Target, a putative N-formylglutamate amidohydrolase from Hyphomicrobiales: MFRESAGGTSMRPETILGSVPAASVHNGNGRAKVVLVCEHASNHIPAQLDNLGLPEFELSRHIAWDPGAFAVAKRLSDLLDAPLVYANVSRLVLDINRQPGHRGSIVEVSELTGIPGNKDLSSLEREARARAIYEPFHDALRSTIERRRKAAPWVISIHSYTPVYKGVPRPWHAGILHNEDRQLSTTMLKMLRENPDLNVGDNEPYAPIDGVYHTIERHTKPFGYQGAMIEIRNDLIADATGEHEWAERFYQILTRMLAVEA

Starting nanobody: QVQLQESGGGSVQAGGSLKLSCAASGRTLSTYVMGWFRQAPGQDREFVATINWKGYTAYADSVKGRFTISRDNAKNTGYLQMNSLKPEDTAVYYCAAFNFGGLDEAKPKHYWGQGTQVTVSS

The predicted pose of the binder on its target:
């Protein structure tokens, strides 16, 4: 049973998501010109996919989502009075931060873990996931940004990363990712580095060449909007104290940036 | 026309306290972010504190724990309580009000006060 919505996307709730929406918007009438994004907010696997053949403990790990990132993003949304667009489905089902058809869109191996439920998917199965997950997420984000087009909105994503990846430690406490547009990232890095106890990465641990800047680039570059991607090491946001501390830290930075631009 | 008028500045010895006020006229600013900035001679204007319409605050590290920003929307007035003042706090303090705009054709609106001198002697 297929249905086209206005604007061309469709979902097949009986096969993939059931009643769970692909994306949600928190604080959609927020007055800030900042639009927050959390692509890897949830580790949810739709019931029809049977946890992609993974044991439960794997779904709590960074391979399935960005632990702590949604809690930081939601608090930052409330503090700034900014809308937050977030995904309700694990990146393992489909990573909305990759173009459909890209190898990284639906991975068969994440870090060192094989994903049995993703092995040998047909093109029809891959397309069904993209229509159910990728398209609705990016439509919601597009609409949220366009409600603010007259203010030259900033598009800022919130992510987290594991302290050790494939056995290699990551010393940065946080990083700011950017492409050729460095307008936000230059100031964010400067303000983070005012705290000498923080080890701050400039395009670390990831950079756009790693294929992880898709969402920001898709919604900023063609429109001349500014963007940046925030990465926080997930051990630092493992509980409410860390989540509040990092949300407050970025609230301070972004509020300062908004006030100085004025 | 929106106008912001600072008051409460003056001279005080190190360790003392002052309370600045910022009275707004011409428009209700209850949905604006209110803020304080300061500028010492020969230096750039420096962020001090903000308070948004939900009451959430932000502070520069140099003043955290010593300064408290607040607002009274009924009086259309913002406040900066400055405790444990240091000579380094000597500056002209500016009140500001920001509507960053964005939603549904709203345009940004930003207002600044004229400033009030705070002098902290050793």
């Amino acid at each position: 049973m297929f249905r086209e919505s206005a604007g061309g996307t469709s979902m097949r709730p009986e096969t993939i998501l059931g009643s769970v929406p692909a994306a949600s918007v928190h604080n959609g009438n927020g007055r800030a010109k900042v639009v927050l994004v959390c692509e890897h907010a949830s580790n949810h696997i739709p019931a029809q996919l049977d946890n992609l053949g993974l044991p439960e403990f794997e779904l709590s790990r960074h391979i399935a989502w960005d632990p702590g990132a949604f809690a930081v993003a939601k608090r930052l949304s409330d503090l700034l009075d900014a809308p937050l667009v977030y995904a309700n489905v694990s990146r393992l089902v489909l990573d909305i931060n990759r173009q459909p058809g890209h190898r990284g869109s639906i991975v068969e191996v994440s870090e060192l873990t094989g994903i049995p439920g993703n092995k040998d998917l047909s093109s029809l199965e891959r397309e069904a996931r993209a229509r159910a997950i990728y398209e609705p997420f990016h439509d919601a984000l597009r609409s949220t940004i366009e409600r603010r087009r007259k203010a030259a909105p900033w598009v800022i994503s919130i992510h987290s990363y594991t302290p050790v990846y494939k056995g290699v430690p990551r010393p940065w406490h946080a990083g700011i990712l950017h492409n050729e547009d460095r307008q936000l990232s230059t100031t964010m890095l400067k303000m983070l580095r005012e705290n000498p106890d923080l080890n701050v990465g400039d395009n670390e641990p990831y950079a756009p060449i790693d294929g992880v800047y898709h969402t920001i680039e898709r919604h900023t570059k063609p429109f001349g909007y500014q963007g940046a991607m925030i990465e926080i090491r997930n051990d630092l946001i493992a509980d409410a104290t860390g989540e509040h501390e990092w949300a407050e830290r970025f609230y301070q930075i972004l509020t300062r940036m908004l006030a100085v631009e004025a | 026309q929106v106008q912001l008028q600072e008051s409460g500045g003056g001279s005080v010895q190190a360790g003392g306290s002052l309370k600045l006020s910022c009275a707004a006229s011409g428009r209700t600013l209850s949905t604006y972010v209110m803020g304080w900035f300061r500028q010492a001679p020969g230096q750039d204007r420096e962020f001090v504190a903000t308070i948004n319409w939900k009451g959430y605050t932000a502070y520069a590290d140099s003043v955290k724990g010593r300064f408290t920003i607040s607002r009274d929307n009924a009086k259309n007035t913002g406040y900066l309580q400055m405790n444990s003042l240091k000579p380094e706090d000597t500056a002209v303090y500016y009140c500001a009000a920001f509507n960053f705009g964005g939603l549904d054709e709203a345009k940004p609106k930003h207002y600044w006060g004229q400033g009030t001198q705070v002098t902290v002697s050793s």

The site combined target helices (around Asp78, Arg147 and Tyr251 to Ala259) with neighboring loops (Asn27 to Lys33, and Asp81). Residues were numbered sequentially along each chain, without an antibody numbering scheme, and all edits were on the binder. Every structure and outcome here was computed by modelling the complex and assessing its interface; none was measured.

In round 1, L103Y in CDR3 ranked lower than the starting design. Leu103 had packed against target Asn29 and Arg147. The tyrosine kept those contacts and hydrogen-bonded to Arg147 and Arg148, but binder Phe47, Thr50 and Tyr56 lost packing on target Arg256, Thr255 and Leu79, respectively. The larger ring may have won local contacts at the expense of the overall fit.

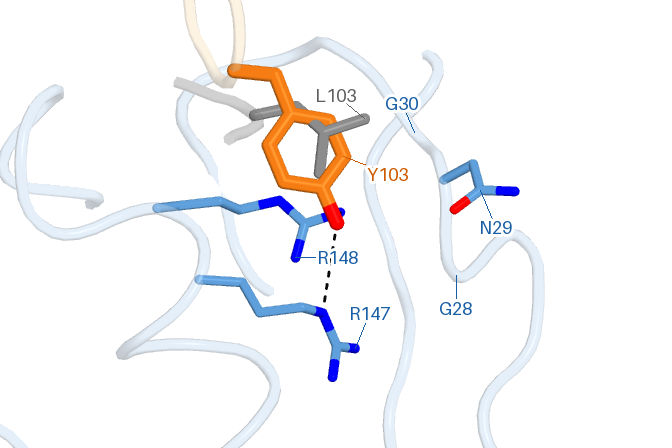
L103Y near target Asn29, Arg147 and Arg148, with the old side chain gray, the new one orange and target residues blue. These views use one predicted model apiece and draw its polar contacts as dashes; some don't hold up in repeat predictions, and the text doesn't count them.

Round 2 tried T31N/F98S, which was computed to be highly unfavorable. Thr31 in CDR1 had rested on target Arg31, and Phe98 in CDR3 on target Ala259. The variant could not be placed reliably, so the loss of aromatic packing was only a possible cause.

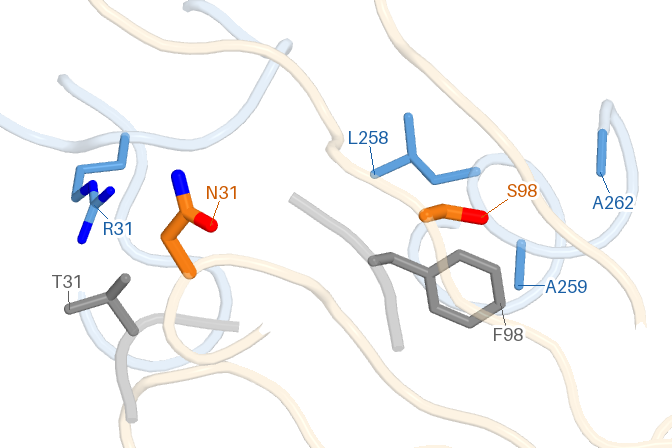
T31N/F98S with target Arg31, Leu258, Ala259 and Ala262.

T50N/G102L, in round 3, ranked far lower. Thr50 in CDR2 had packed on target Thr255, while Gly102 in CDR3 had only grazed target Arg147, Arg148 and Ala151. Leucine might have crowded that space, but the modelled binding mode was too uncertain to tell.

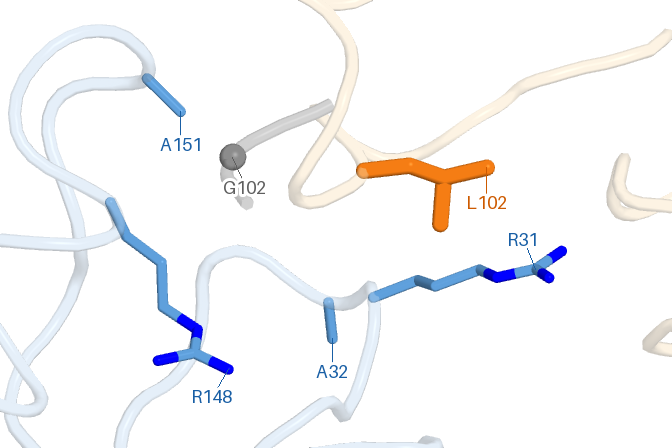
G102L, with the variant laid onto the earlier pose, beside target Arg31, Ala32, Arg148 and Ala151.

Round 4 brought G101L/E105Q in CDR3, predicted to destabilize the complex. Leu101 packed on target Arg31, which the glycine had only skimmed. Neutral Gln105 still touched target Lys150 but could not keep the glutamate's salt bridge, and the backbone of binder Tyr59 lost its hydrogen bond to target Gln252. The added packing apparently did not cover these losses.

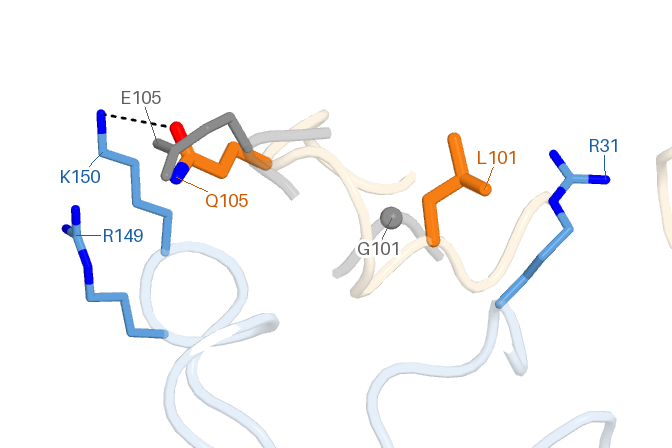
G101L/E105Q near target Arg31, Arg149 and Lys150.

In round 5, K54R/Y56F in CDR2 was predicted to stabilize the complex. Lys54 had formed a salt bridge with target Asp81; arginine, with its broader charged tip, paired with Asp78 and hydrogen-bonded to Asn27. Phe56 kept the tyrosine's packing on target Asp78 but not on Leu79.

Elsewhere, binder Asn52 gained a hydrogen bond to the target Asp78 backbone, binder Lys64 paired with target Glu248, and binder Thr50 moved from target Thr255 to Tyr251. Binder Phe47 and Tyr59 lost their contacts with target Arg256 and Gln252. The new polar network plausibly outweighed the losses, though neither edit could be credited alone. Both were carried forward in what became the current lead.

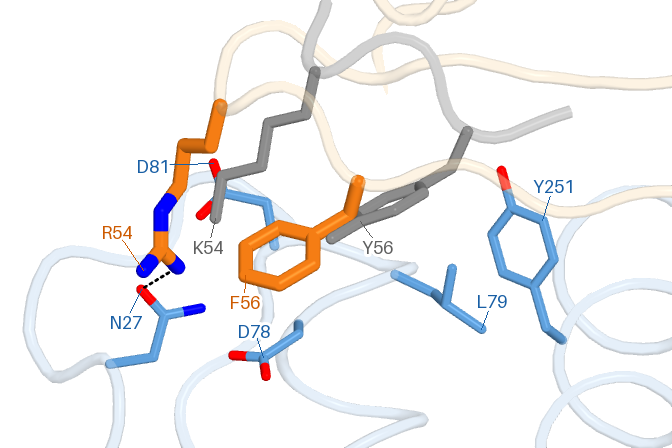
K54R/Y56F among target Asn27, Asp78, Leu79, Asp81 and Tyr251.

Round 6 tested F100L in CDR3, and it ranked far below the current lead. Phe100 had filled a largely hydrophobic patch formed by target Ala32, Leu80, Thr255 and Leu258. Leucine kept the backbone hydrogen bond to target Lys33 but no longer packed on Leu80 or Thr255. The binder shifted, and its Thr50 let go of target Tyr251. Hydrophobicity alone seemed insufficient without the ring's size and shape.

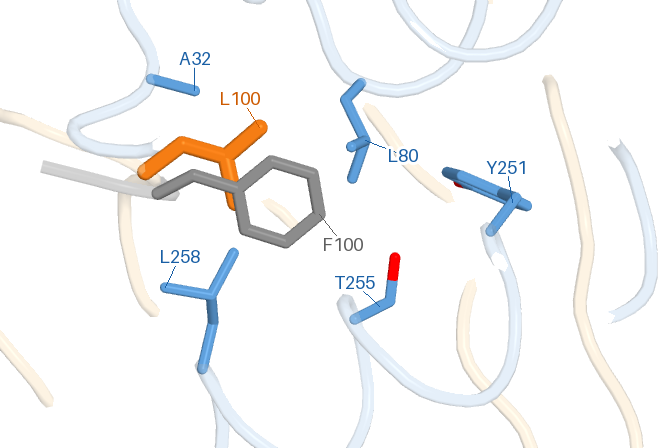
F100L against target Ala32, Leu80, Tyr251, Thr255 and Leu258.

A106G in CDR3 was computed to be unfavorable in round 7. Ala106 had lain just within reach of target Lys150 and Ala151, and glycine brushed only Ala151. Binder Phe98 and His110 actually gained contacts with target Ala259, so the contacts did not explain the result. Extra loop flexibility was one possibility.

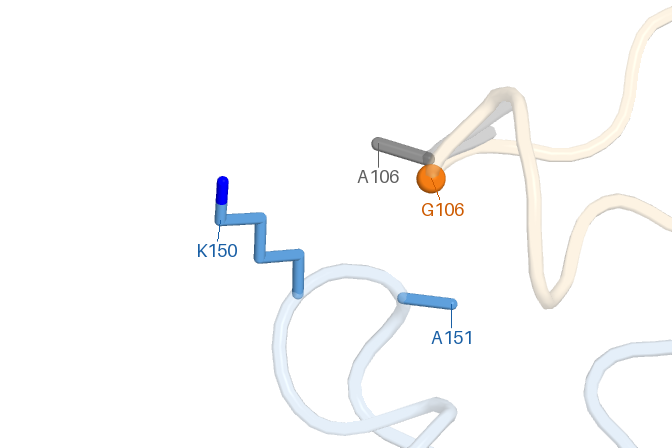
A106G beside target Lys150 and Ala151.

Round 8 combined D104L/P108S in CDR3, predicted to destabilize the complex strongly. In the current lead, Asp104 formed a salt bridge with target Arg31, which leucine could only lean against. Pro108 had nestled among target Lys33, Leu258, Glu261 and Ala262; serine exchanged all that for a hydrogen bond to the Leu258 backbone. Binder Arg54 also lost its bridge to target Asp78, and binder Asp61 came near the like-charged target Glu245. Either edit could have been costly.

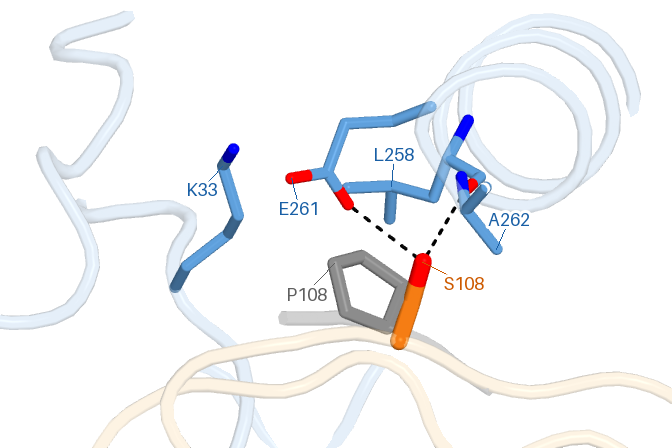
P108S with target Lys33, Leu258, Glu261 and Ala262.

In round 9, T31G/Y59A ranked lower. Glycine gave up most of the threonine's contact with target Arg31, while position 59 in CDR2 was marginal to the interface before and after. Binder Phe56 regained target Leu79, but binder Arg54 lost its bridge to target Asp78 and binder Phe98 left target Thr255. Trimming these side chains may have loosened the neighboring loops.

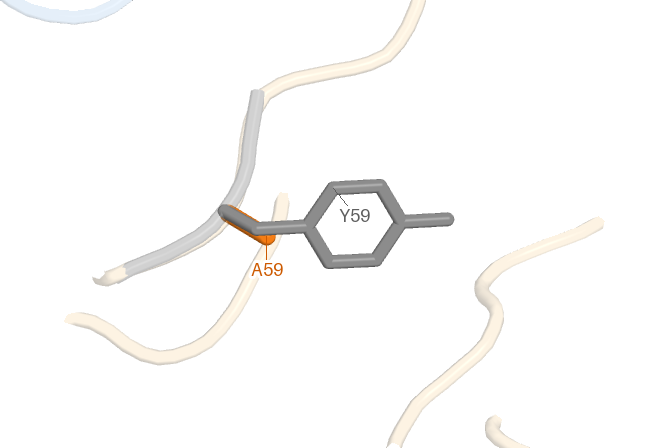
Y59A, with the old binder laid onto the new pose and no target residue close enough to draw.

F100N/L103W, the CDR3 pair of round 10, was computed to be very unfavorable. Phe100 had occupied its hydrophobic patch, and Leu103 had packed on target Asn29, Arg147 and Arg148 while bonding backbone to backbone with Arg31. No dependable arrangement emerged for the variant. The result fitted rounds 1 and 6, which suggested that position 100 needed its ring and position 103 suited a smaller side chain.

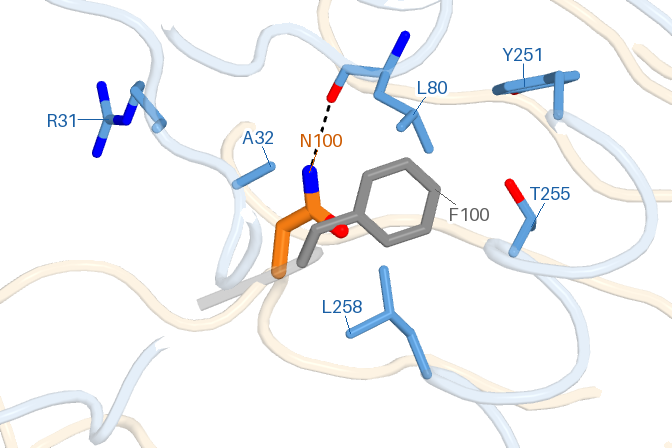
F100N with target Arg31, Ala32, Leu80, Tyr251, Thr255 and Leu258.

Round 11 introduced G101D/G102S and ranked much lower. Gly101 had skirted target Arg31 to Lys33, and Gly102 had made a backbone hydrogen bond with Arg31. Asp101 added a salt bridge to Arg31, while Ser102 kept the backbone bond and added hydrogen bonds and packing nearby. However, the binder shifted, pulling its Thr31, Phe47 and Thr50 off target Arg31, Gln252 and Tyr251, respectively. This tight stretch seemed to have little room for side chains, even complementary ones.

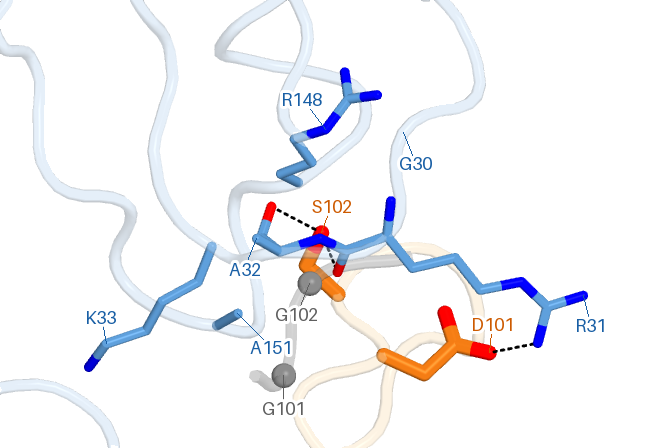
G101D/G102S beside target Gly30 to Lys33, Arg148 and Ala151.

In round 12, N52Q in CDR2 was predicted to destabilize the complex markedly. Asn52 had hydrogen-bonded to the backbone of target Asp78 and Leu79. Glutamine merely packed on target Asp81, and binder Arg54 lost its bridge to Asp78. New CDR3 hydrogen bonds did not compensate. The extra methylene probably carried the amide past its partners.

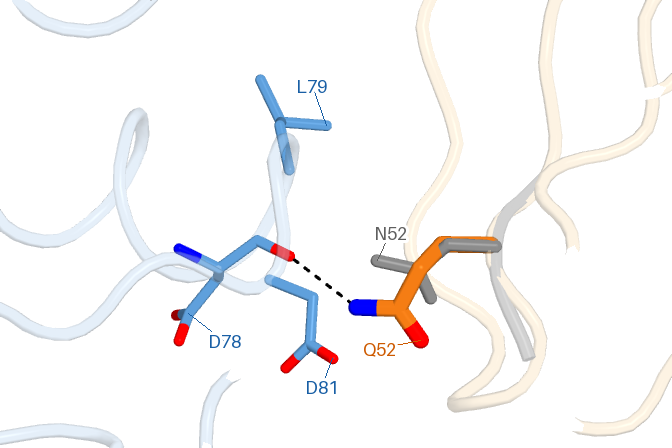
N52Q near target Asp78, Leu79 and Asp81.

G102Q/A106V ranked far lower in round 13. Gln102 kept the backbone bond to target Arg31 and packed against it, while Val106 stayed as peripheral as the alanine. Between them, binder Leu103 lost its packing on target Asn29 and its backbone bond to target Arg31, and binder Asp104 lost its salt bridge. Added bulk probably distorted the loop.

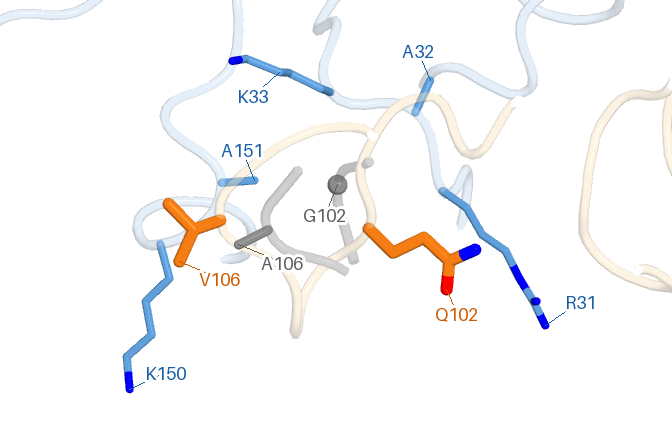
G102Q/A106V with target Arg31, Ala32, Lys33, Lys150 and Ala151.

Round 14 tried H110W in CDR3, computed to be favorable. His110 had packed on target Ala259; tryptophan kept that contact and extended to Thr255, with no changes elsewhere. The larger, more hydrophobic ring likely covered more of the helix face. The edit joined K54R/Y56F in the current lead.

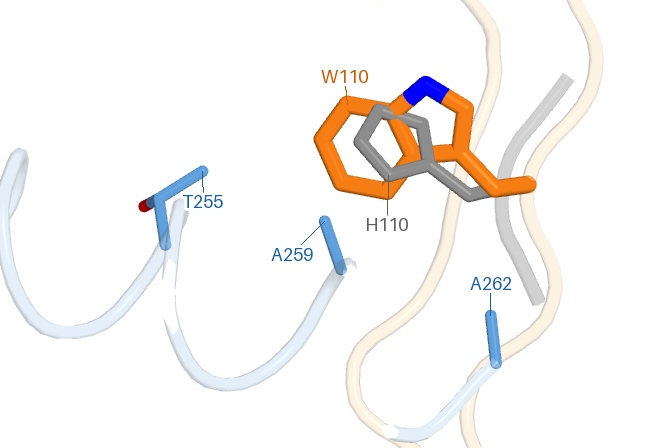
H110W against target Thr255, Ala259 and Ala262.

In round 15, F98Y/E105P was predicted to destabilize the complex severely. Tyr98 packed on target Thr255 as phenylalanine had. Pro105 packed on target Lys150, whereas the glutamate by then only grazed Ala151. Binder Phe100 lost target Tyr251, and binder Leu103 and Asp104 lost their backbone bond and salt bridge to target Arg31. Proline may have constrained the loop, though the added hydroxyl could not be ruled out.

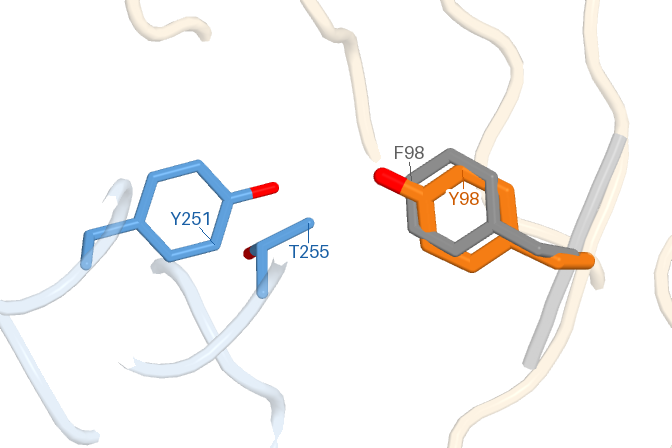
F98Y beside target Tyr251 and Thr255.

The best design overall was K54R/Y56F/H110W, which ranked far above the start and had a confidently predicted interface: QVQLQESGGGSVQAGGSLKLSCAASGRTLSTYVMGWFRQAPGQDREFVATINWRGFTAYADSVKGRFTISRDNAKNTGYLQMNSLKPEDTAVYYCAAFNFGGLDEAKPKWYWGQGTQVTVSS

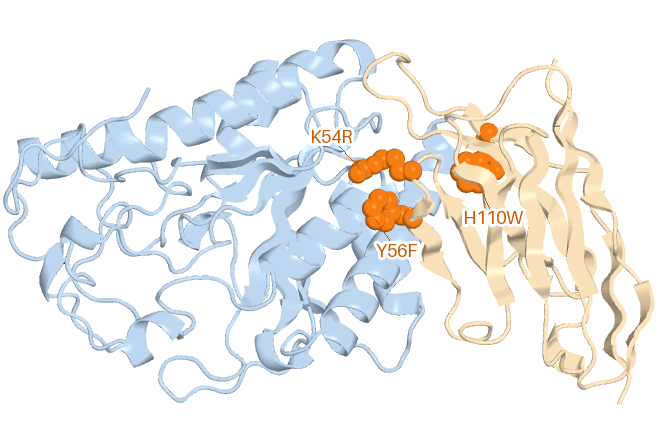
The final complex, with the target pale blue, the binder pale orange and the changed side chains as orange spheres.

For this target, the predictions favored aromatic cover of the helix running from Tyr251 to Ala259: binder Phe100 in the hydrophobic patch and Trp110 across the helix face, supported by Phe98 and Pro108. At the acidic Asp78 to Asp81 stretch, they favored a short amide at binder position 52 to reach the target backbone, and Arg54 together with Phe56. In the final model, Arg54 bridged to target Asp81, beside binder Trp53. Around target Arg31, they favored glycines at binder positions 101 and 102, leucine at 103 and an acid at 104, though only the leucine was tested alone.

The changes to avoid were shrinking Phe100, lengthening Asn52, removing the methyl of Ala106, and adding bulk or rigidity to the CDR3 tip. New local contacts were generally not favored when they displaced the existing ones.